# Editing a minibinder against tRNA-dihydrouridine synthase

The target, from a Pseudomonadota tRNA-dihydrouridine synthase: MKIILAPMEGVADYMTRQMITATGGYDLCVTEFIRITDTVYPKSVFYRLCPELRHGSQTAGGTPVHAQLLGNHITLMAENACKAVQLGARGIDINFGCPKGISSTHTIYDNWQA

The starting minibinder, 69 residues long: MKKKKPTIIIYLDPGAKIDPDDPFSALSPHQKEMLKAILIALGYDPDDPDDLDVEVIPGPDSSYRRYNQ

Co-folded model of the target and the binder:
């Protein structure tokens, strides 16, 4: 079973991921989702939401970080995933935009008590 | 530098189960098409299961948080 630090509304930023994973115990961090609608985002958007891309796509403690993409446009999802990899991503989380979303923050985080 | 294909994680719809013989069976046709396009764009052969680095995560339960908040 993987222990994933999922994004929490309002507390899923770079500093929070660094602090929470510093003690170990997580197999992966996931960023807040990047909504893909009509463009391939510039590097500044990816680096703002996932600064770890510049640092081997992991926290200082070595926990992998995945950029999360949300959308249902097949071509744009693929192009943005490619962009994230070009910018340093070693893993990509795919949210298909289903009605329930990826509120895995509640489920996965509730399974791990820091 | 060594070329490395990224790990892909997908989340199943709420309540969906992983079939160990076909982990992708819970995806809709559109979701399968999108995953295939993503895999191809990232350098995978989607028809070669030994090449794929894809993890399928079980769908969350009814406590599932809305991502648009």
């Amino acid at each position: 079973m993987k222990i994933i630090l999922a994004p929490m509304e309002g507390v899923a930023d770079y500093m929070t991921r660094q602090m929470i994973t510093a003690t170990g115990g997580y197999d992966l961090c996931v960023t807040e989702f990047i909504r893909i609608t009509d463009t391939v985002y510039p590097k500044s958007v990816f680096y703002r939401l996932c600064p770890e891309l510049r640092h081997g796509s992991q926290t200082a403690g070595g926990t992998p970080v995945h950029a999360q993409l949300l959308g249902n446009h097949i071509t744009l999802m693929a192009e943005n995933a490619c962009k994230a990899v070009q910018l340093g991503a070693r893993g990509i989380d795919i949210n298909f935009g289903c009605p329930k979303g990826i509120s895995s923050t509640h489920t996965i985080y509730d399974n791990w008590q820091a | 530098m060594k070329k490395k294909k990224p790990t892909i994680i997908i989340y199943l719809d709420p309540g969906a189960k992983i079939d160990p013989d076909d982990p992708f069976s819970a995806l809709s046709p559109h979701q399968k098409e999108m995953l295939k396009a993503i895999l191809i764009a990232l350098g995978y052969d989607p028809d070669d299961p030994d090449d794929l680095d894809v993890e399928v995560i079980p769908g969350p339960d009814s406590s599932y948080r809305r991502y648009n908040q």

The site has two parts. Along the target strand that includes I92, D93 and I94, the binder lays its own first strand, paired through backbone hydrogen bonds. Next door, a binder helix covers a largely hydrophobic patch formed by target I74, M77, A78, A81 and F96.

Every structure and binding effect here is computed, not measured. Edits always name binder residues, and each candidate is compared with the parent sequence, the best design up to that point.

## P6E + P14E

We begin with P6E + P14E, which is predicted to impair binding. E6 still rests against target V85 and R90, while position 14 loses a marginal contact with target K100. The binder moves, and its I38 leaves target M77. Replacing two rigid prolines may loosen the loops flanking the first strand, though we cannot separate their effects.

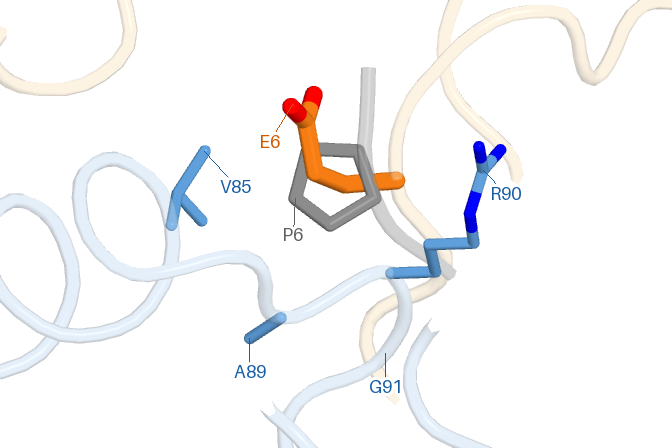
P6E near target V85, A89, R90 and G91, with the old side chain gray, the new one orange and target residues blue. Only one of the repeated predictions is pictured each time, with dashes for its possible hydrogen bonds; a bond that most other predictions lack is treated as absent in the text.

## Q31N + Y64L

With Q31N + Y64L, predicted binding stays about level. The shorter amide at helix position 31 still reaches target F96. Loop position 64, in a shifted pose, trades faint contacts with target I102, S103 and S104 for an equally faint one with target P7.

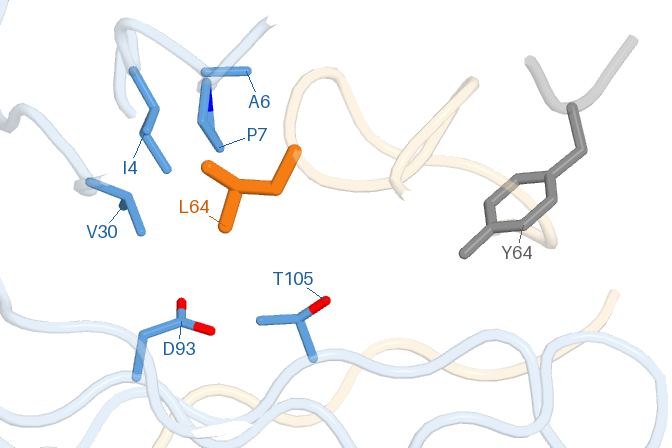
Y64L with target I4, A6, P7, V30, D93 and T105, the old binder overlaid on the new pose.

## L27E + P60S

L27E + P60S also makes little predicted difference. The binder adopts another pose, and loop position 27 gives up hydrophobic contact with target F96 for a hydrogen bond to target H106, perhaps an even exchange. Position 60 has no lasting target contact either way.

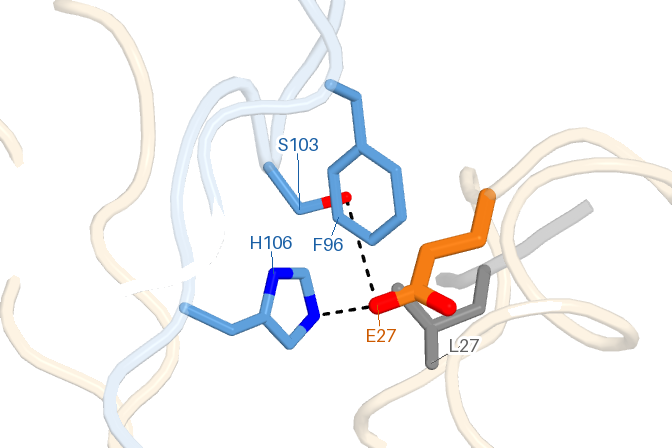
L27E beside target F96, S103 and H106.

## Y64F + R65E

The pair Y64F + R65E leaves predicted binding essentially unchanged. F64 settles against target A6, and the charge reversal at 65 removes only glancing contacts. The binder shifts and its Y11 gains a backbone hydrogen bond to target I94, to no net benefit.

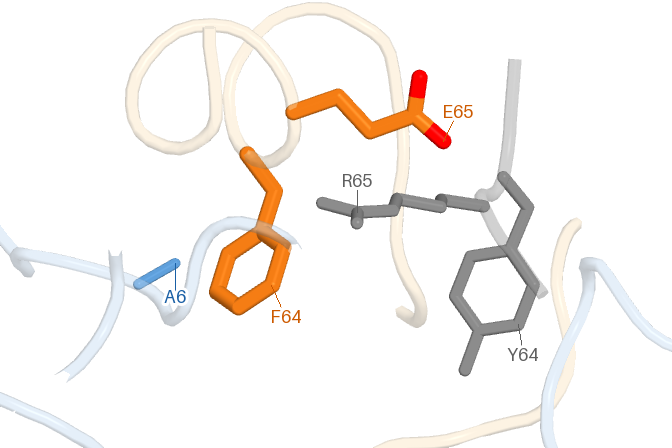
Y64F + R65E with target A6, the old binder superimposed on the new pose.

## I10L

On its own, I10L is predicted to improve binding. In the first strand, isoleucine touches target F96; leucine touches both F96 and I94. As the pose adjusts, neighboring binder Y11 forms backbone hydrogen bonds with target I94, F96 and G97. Moving the side chain's branch outward probably lets the strands fit together over a longer stretch. This becomes the parent sequence.

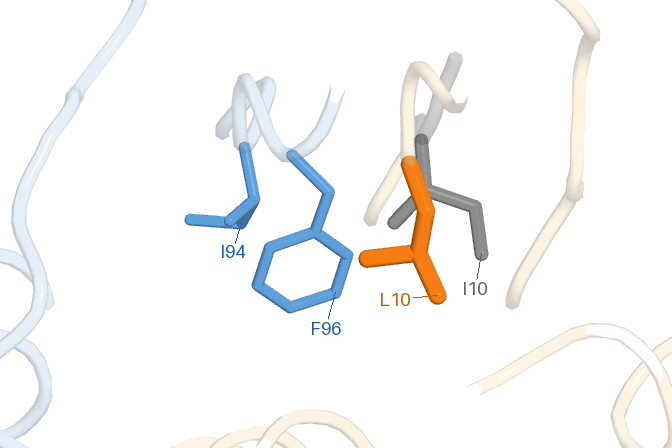
I10L alongside target I94 and F96.

## D13L + Q69T

D13L + Q69T is predicted to impair binding. D13, just past the first strand, only grazes target G97, whereas L13 meets target K100, G101 and S103 in a different pose. Terminal position 69 stays clear of the target. The leucine may favor a poorer arrangement, but the contacts alone do not explain the loss.

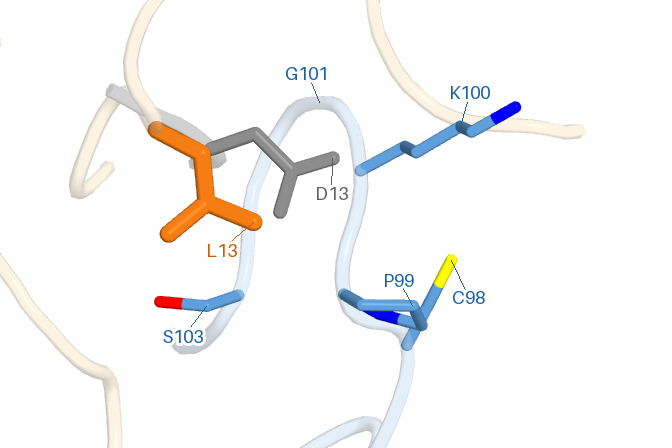
D13L with target C98, P99, K100, G101 and S103, the old binder overlaid on the new pose.

## I8M + Y11L

For I8M + Y11L, the prediction is impaired binding. M8 sits more fully against target I92 and I94. L11 keeps its backbone bonds and touches target N95, but loses tyrosine's packing and hydrogen bond with target D93. Binder P6 and H30 also shed contacts as the pose moves. Losing the aromatic hydrogen-bond donor is a plausible cause, although M8 may contribute.

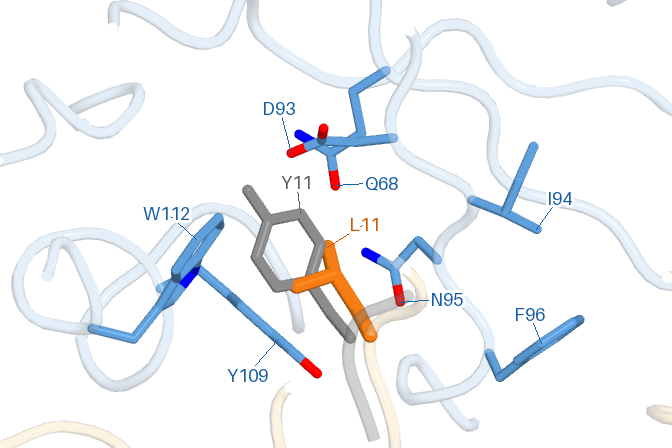
Y11L among target Q68, D93, I94, N95, F96, Y109 and W112.

## I8V + Y11W

At the same positions, I8V + Y11W is predicted to improve binding. V8, like isoleucine, only brushes target I92 and I94. W11 preserves the backbone bonds and the hydrogen bond to target D93, and adds contact with target I4, I102 and Y109. An indole offers both an NH donor and a broad nonpolar face, making it the likelier contributor. Both edits enter the parent sequence.

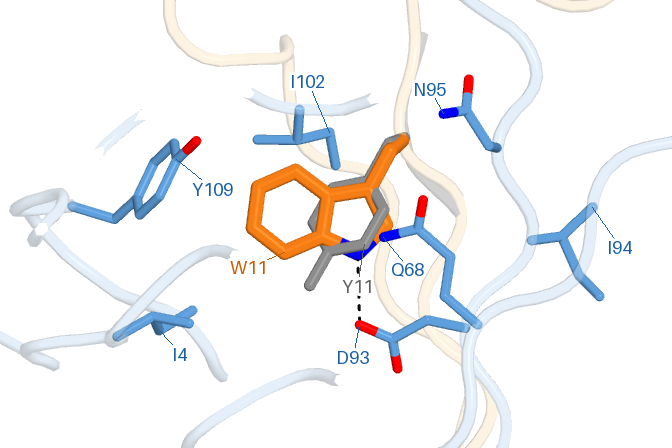
Y11W surrounded by target I4, Q68, D93, I94, N95, I102 and Y109.

## W11N

The single edit W11N is predicted to impair binding. Asparagine retains the backbone bonds but loses the side-chain contacts with target I4, D93, I102 and Y109, and binder I9 slips off target D93. Although asparagine can donate a hydrogen bond, it apparently lacks the reach and surface this position needs.

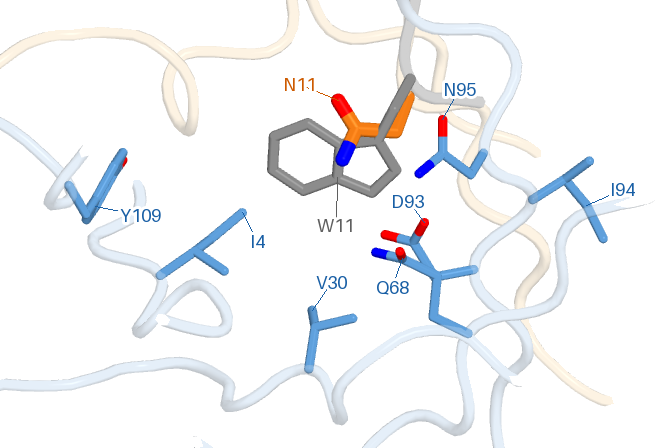
W11N with target I4, V30, Q68, D93, I94, N95 and Y109.

## D13E + L35A

Together, D13E + L35A are predicted to improve binding. E13 skims target G97 just as aspartate does, and helix position 35, previously out of contact, now grazes target F96. Elsewhere, binder W11 gains target I94, L42 swaps target V85 for C82, and A41 leaves target A78. A smaller residue at 35 may let the helix settle differently, but these contacts offer no clear explanation. We carry both edits forward.

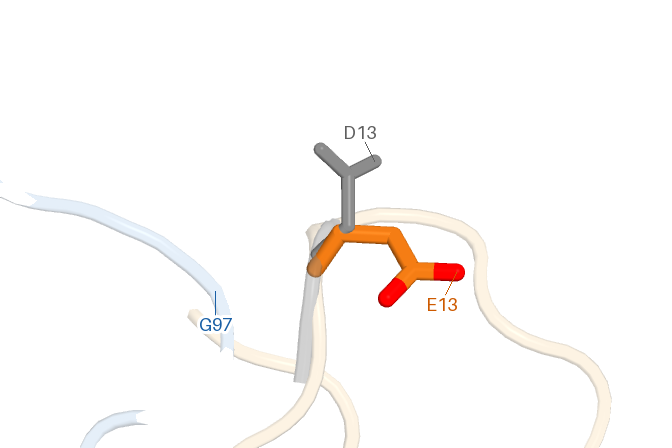
D13E next to target G97.

## I57S + S62H

Predicted binding hardly changes with I57S + S62H. In the second strand, position 57 gives up its contact with target Y109, and loop position 62 no longer brushes target S103. The binder moves somewhat, and both contacts appear dispensable.

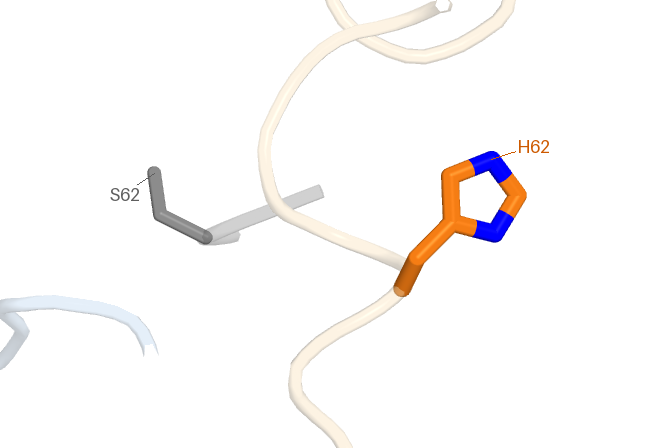
S62H, with the old binder laid over the new pose and no target residue near enough to draw.

## V56N + I57Y

V56N + I57Y is predicted to impair binding severely. Y57 meets target K2 in place of Y109, while position 56 remains out of contact. In the displaced pose, binder W11 loses its backbone bond to target G97 and L12 leaves target F96. Since serine at 57 is tolerated, losing Y109 is unlikely to be the explanation. Tyrosine's bulk, or the loss of a strand-favoring valine, may disturb the binder's sheet.

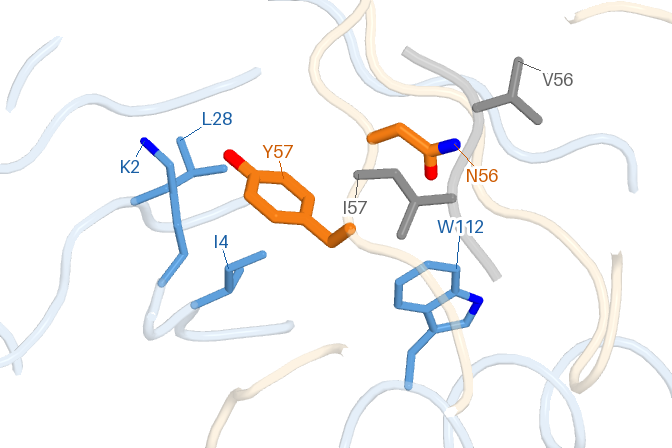
V56N + I57Y with target K2, I4, L28 and W112, the old binder overlaid on the new pose.

## E13A + S62A

E13A + S62A has no appreciable predicted effect. A13 grazes target G97 as glutamate does, and A62 loses a faint contact with target S103. The negative charge at 13 therefore seems unnecessary.

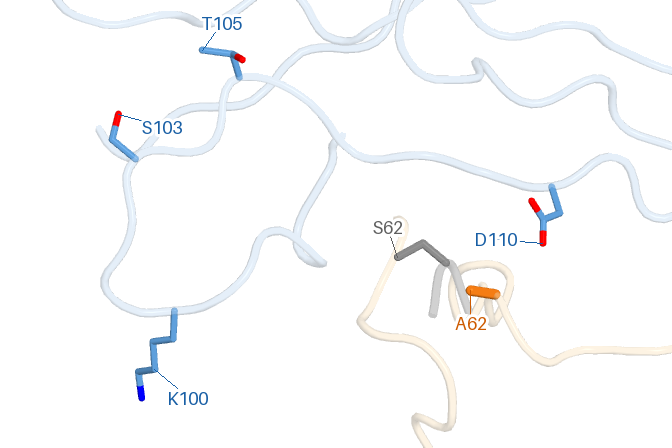
S62A near target K100, S103, T105 and D110.

## E33R

Reversing a charge with E33R leaves predicted binding about where it is. Glutamate at this helix position leans against target I74; arginine, after a shift in pose, only brushes it. Neither forms a salt bridge with the target, which may explain the indifference.

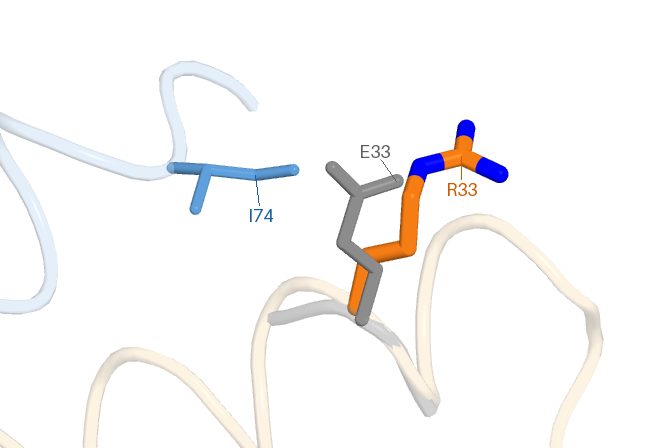
E33R beside target I74.

## T7N + Q31N

The combination T7N + Q31N is predicted to impair binding. N7 keeps the backbone bonds to target R90 and I92 but loses threonine's contact with target H66. N31 still touches target F96. Because Q31N is tolerated in an earlier pair, suspicion falls on T7N, which replaces a beta-branched residue well suited to strands. That remains an inference.

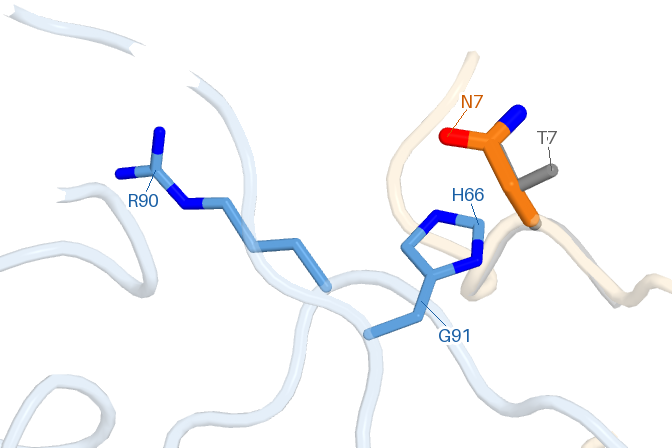
T7N with target H66, R90 and G91.

## S62A

Taken alone, S62A is predicted to be neutral. Only the fleeting contact with target S103 disappears. Like the other edits at 62, this suggests that the serine hydroxyl contributes little.

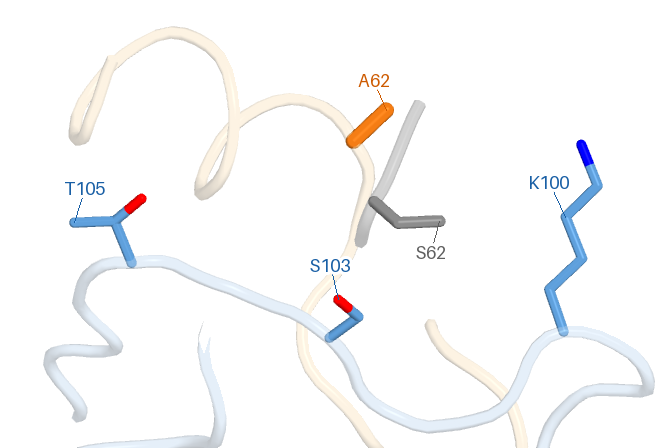
S62A alongside target K100, S103 and T105.

## V8A + L27F

With V8A + L27F, binding is predicted to be greatly impaired. Yet A8 still grazes target I92, and F27 still contacts target F96. The binder shifts, its L42 leaving target C82 while M34 and A41 gain contacts. These changes hardly explain so large a drop. Alanine may undersupport the strand, or phenylalanine may crowd the interface.

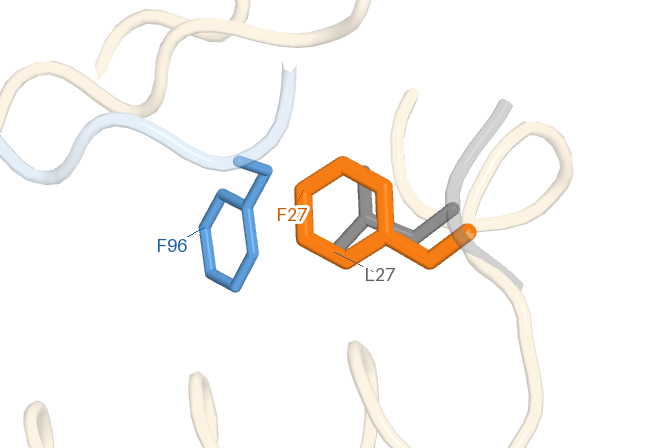
L27F next to target F96.

## P6F + V56T

P6F + V56T is predicted to impair binding sharply. P6 nestles against target V85, R90 and I92, whereas F6 lies against target Y109 in a shifted pose. Binder T7 loses its backbone bond to target R90, suggesting that the strand's entry is disrupted. T56 makes no steady target contact, but could matter through the binder's fold.

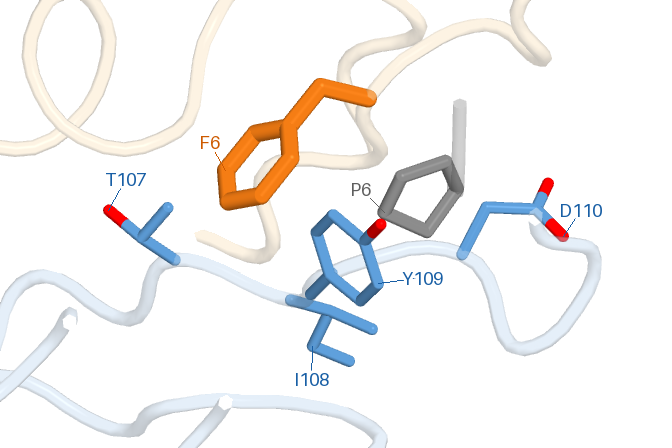
P6F with target T107, I108, Y109 and D110, the old binder superimposed on the new pose.

## R66Q

R66Q produces no real change in predicted binding. Neither arginine nor glutamine makes a lasting target contact from this loop near the binder's end, so the charge seems to matter little.

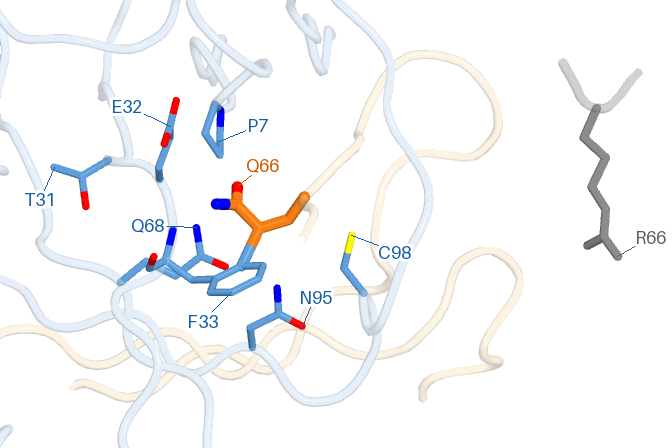
R66Q with target P7, T31, E32, F33, Q68, N95 and C98.

## The resulting design

The best design carries I8V + I10L + Y11W + D13E + L35A: MKKKKPTVILWLEPGAKIDPDDPFSALSPHQKEMAKAILIALGYDPDDPDDLDVEVIPGPDSSYRRYNQ

It is predicted to bind far better than the starting design, and its interface is modelled with confidence.

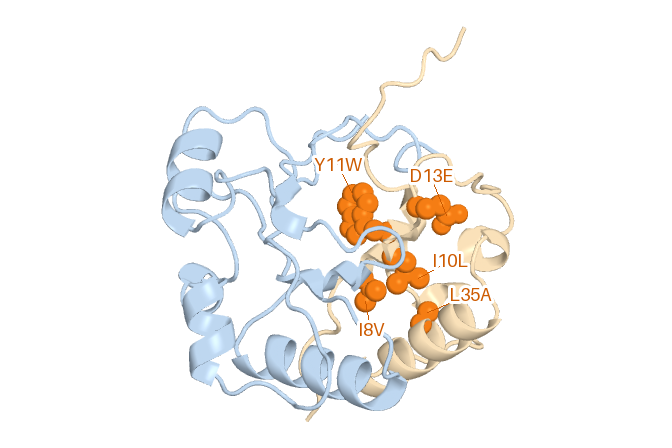
The whole final complex, with the target pale blue, the binder pale orange and side chains that differ from the start as orange spheres.

## What this target wants

The predictions favor a binder strand whose backbone, at positions 7, 9 and 11, pairs with the target from R90 to G97. Leucine suits position 10, bridging target I94 and F96. Position 11 favors a large aromatic donor, with tryptophan bonding to target D93 while covering target I4, I94 and Y109. Proline at 6 and threonine at 7 appear to support the strand's entry.

Beside the strand, binder M34, I38 and L42 supply nonpolar side chains for the target surface from I74 to C82, while L12, L27 and Q31 gather around target F96. These are modelled contacts, and those of the first four residues are never probed by an edit.

The predictions argue against asparagine at 11, and probably leucine there too. Paired edits also counsel caution about replacing P6, T7 or V56, shrinking position 8 to alanine, or putting leucine at 13 or a bulky ring at 27 or 57, though none of those effects is isolated. Positions 33, 62 and 64 to 66 tolerate the substitutions tried, without predicted gain.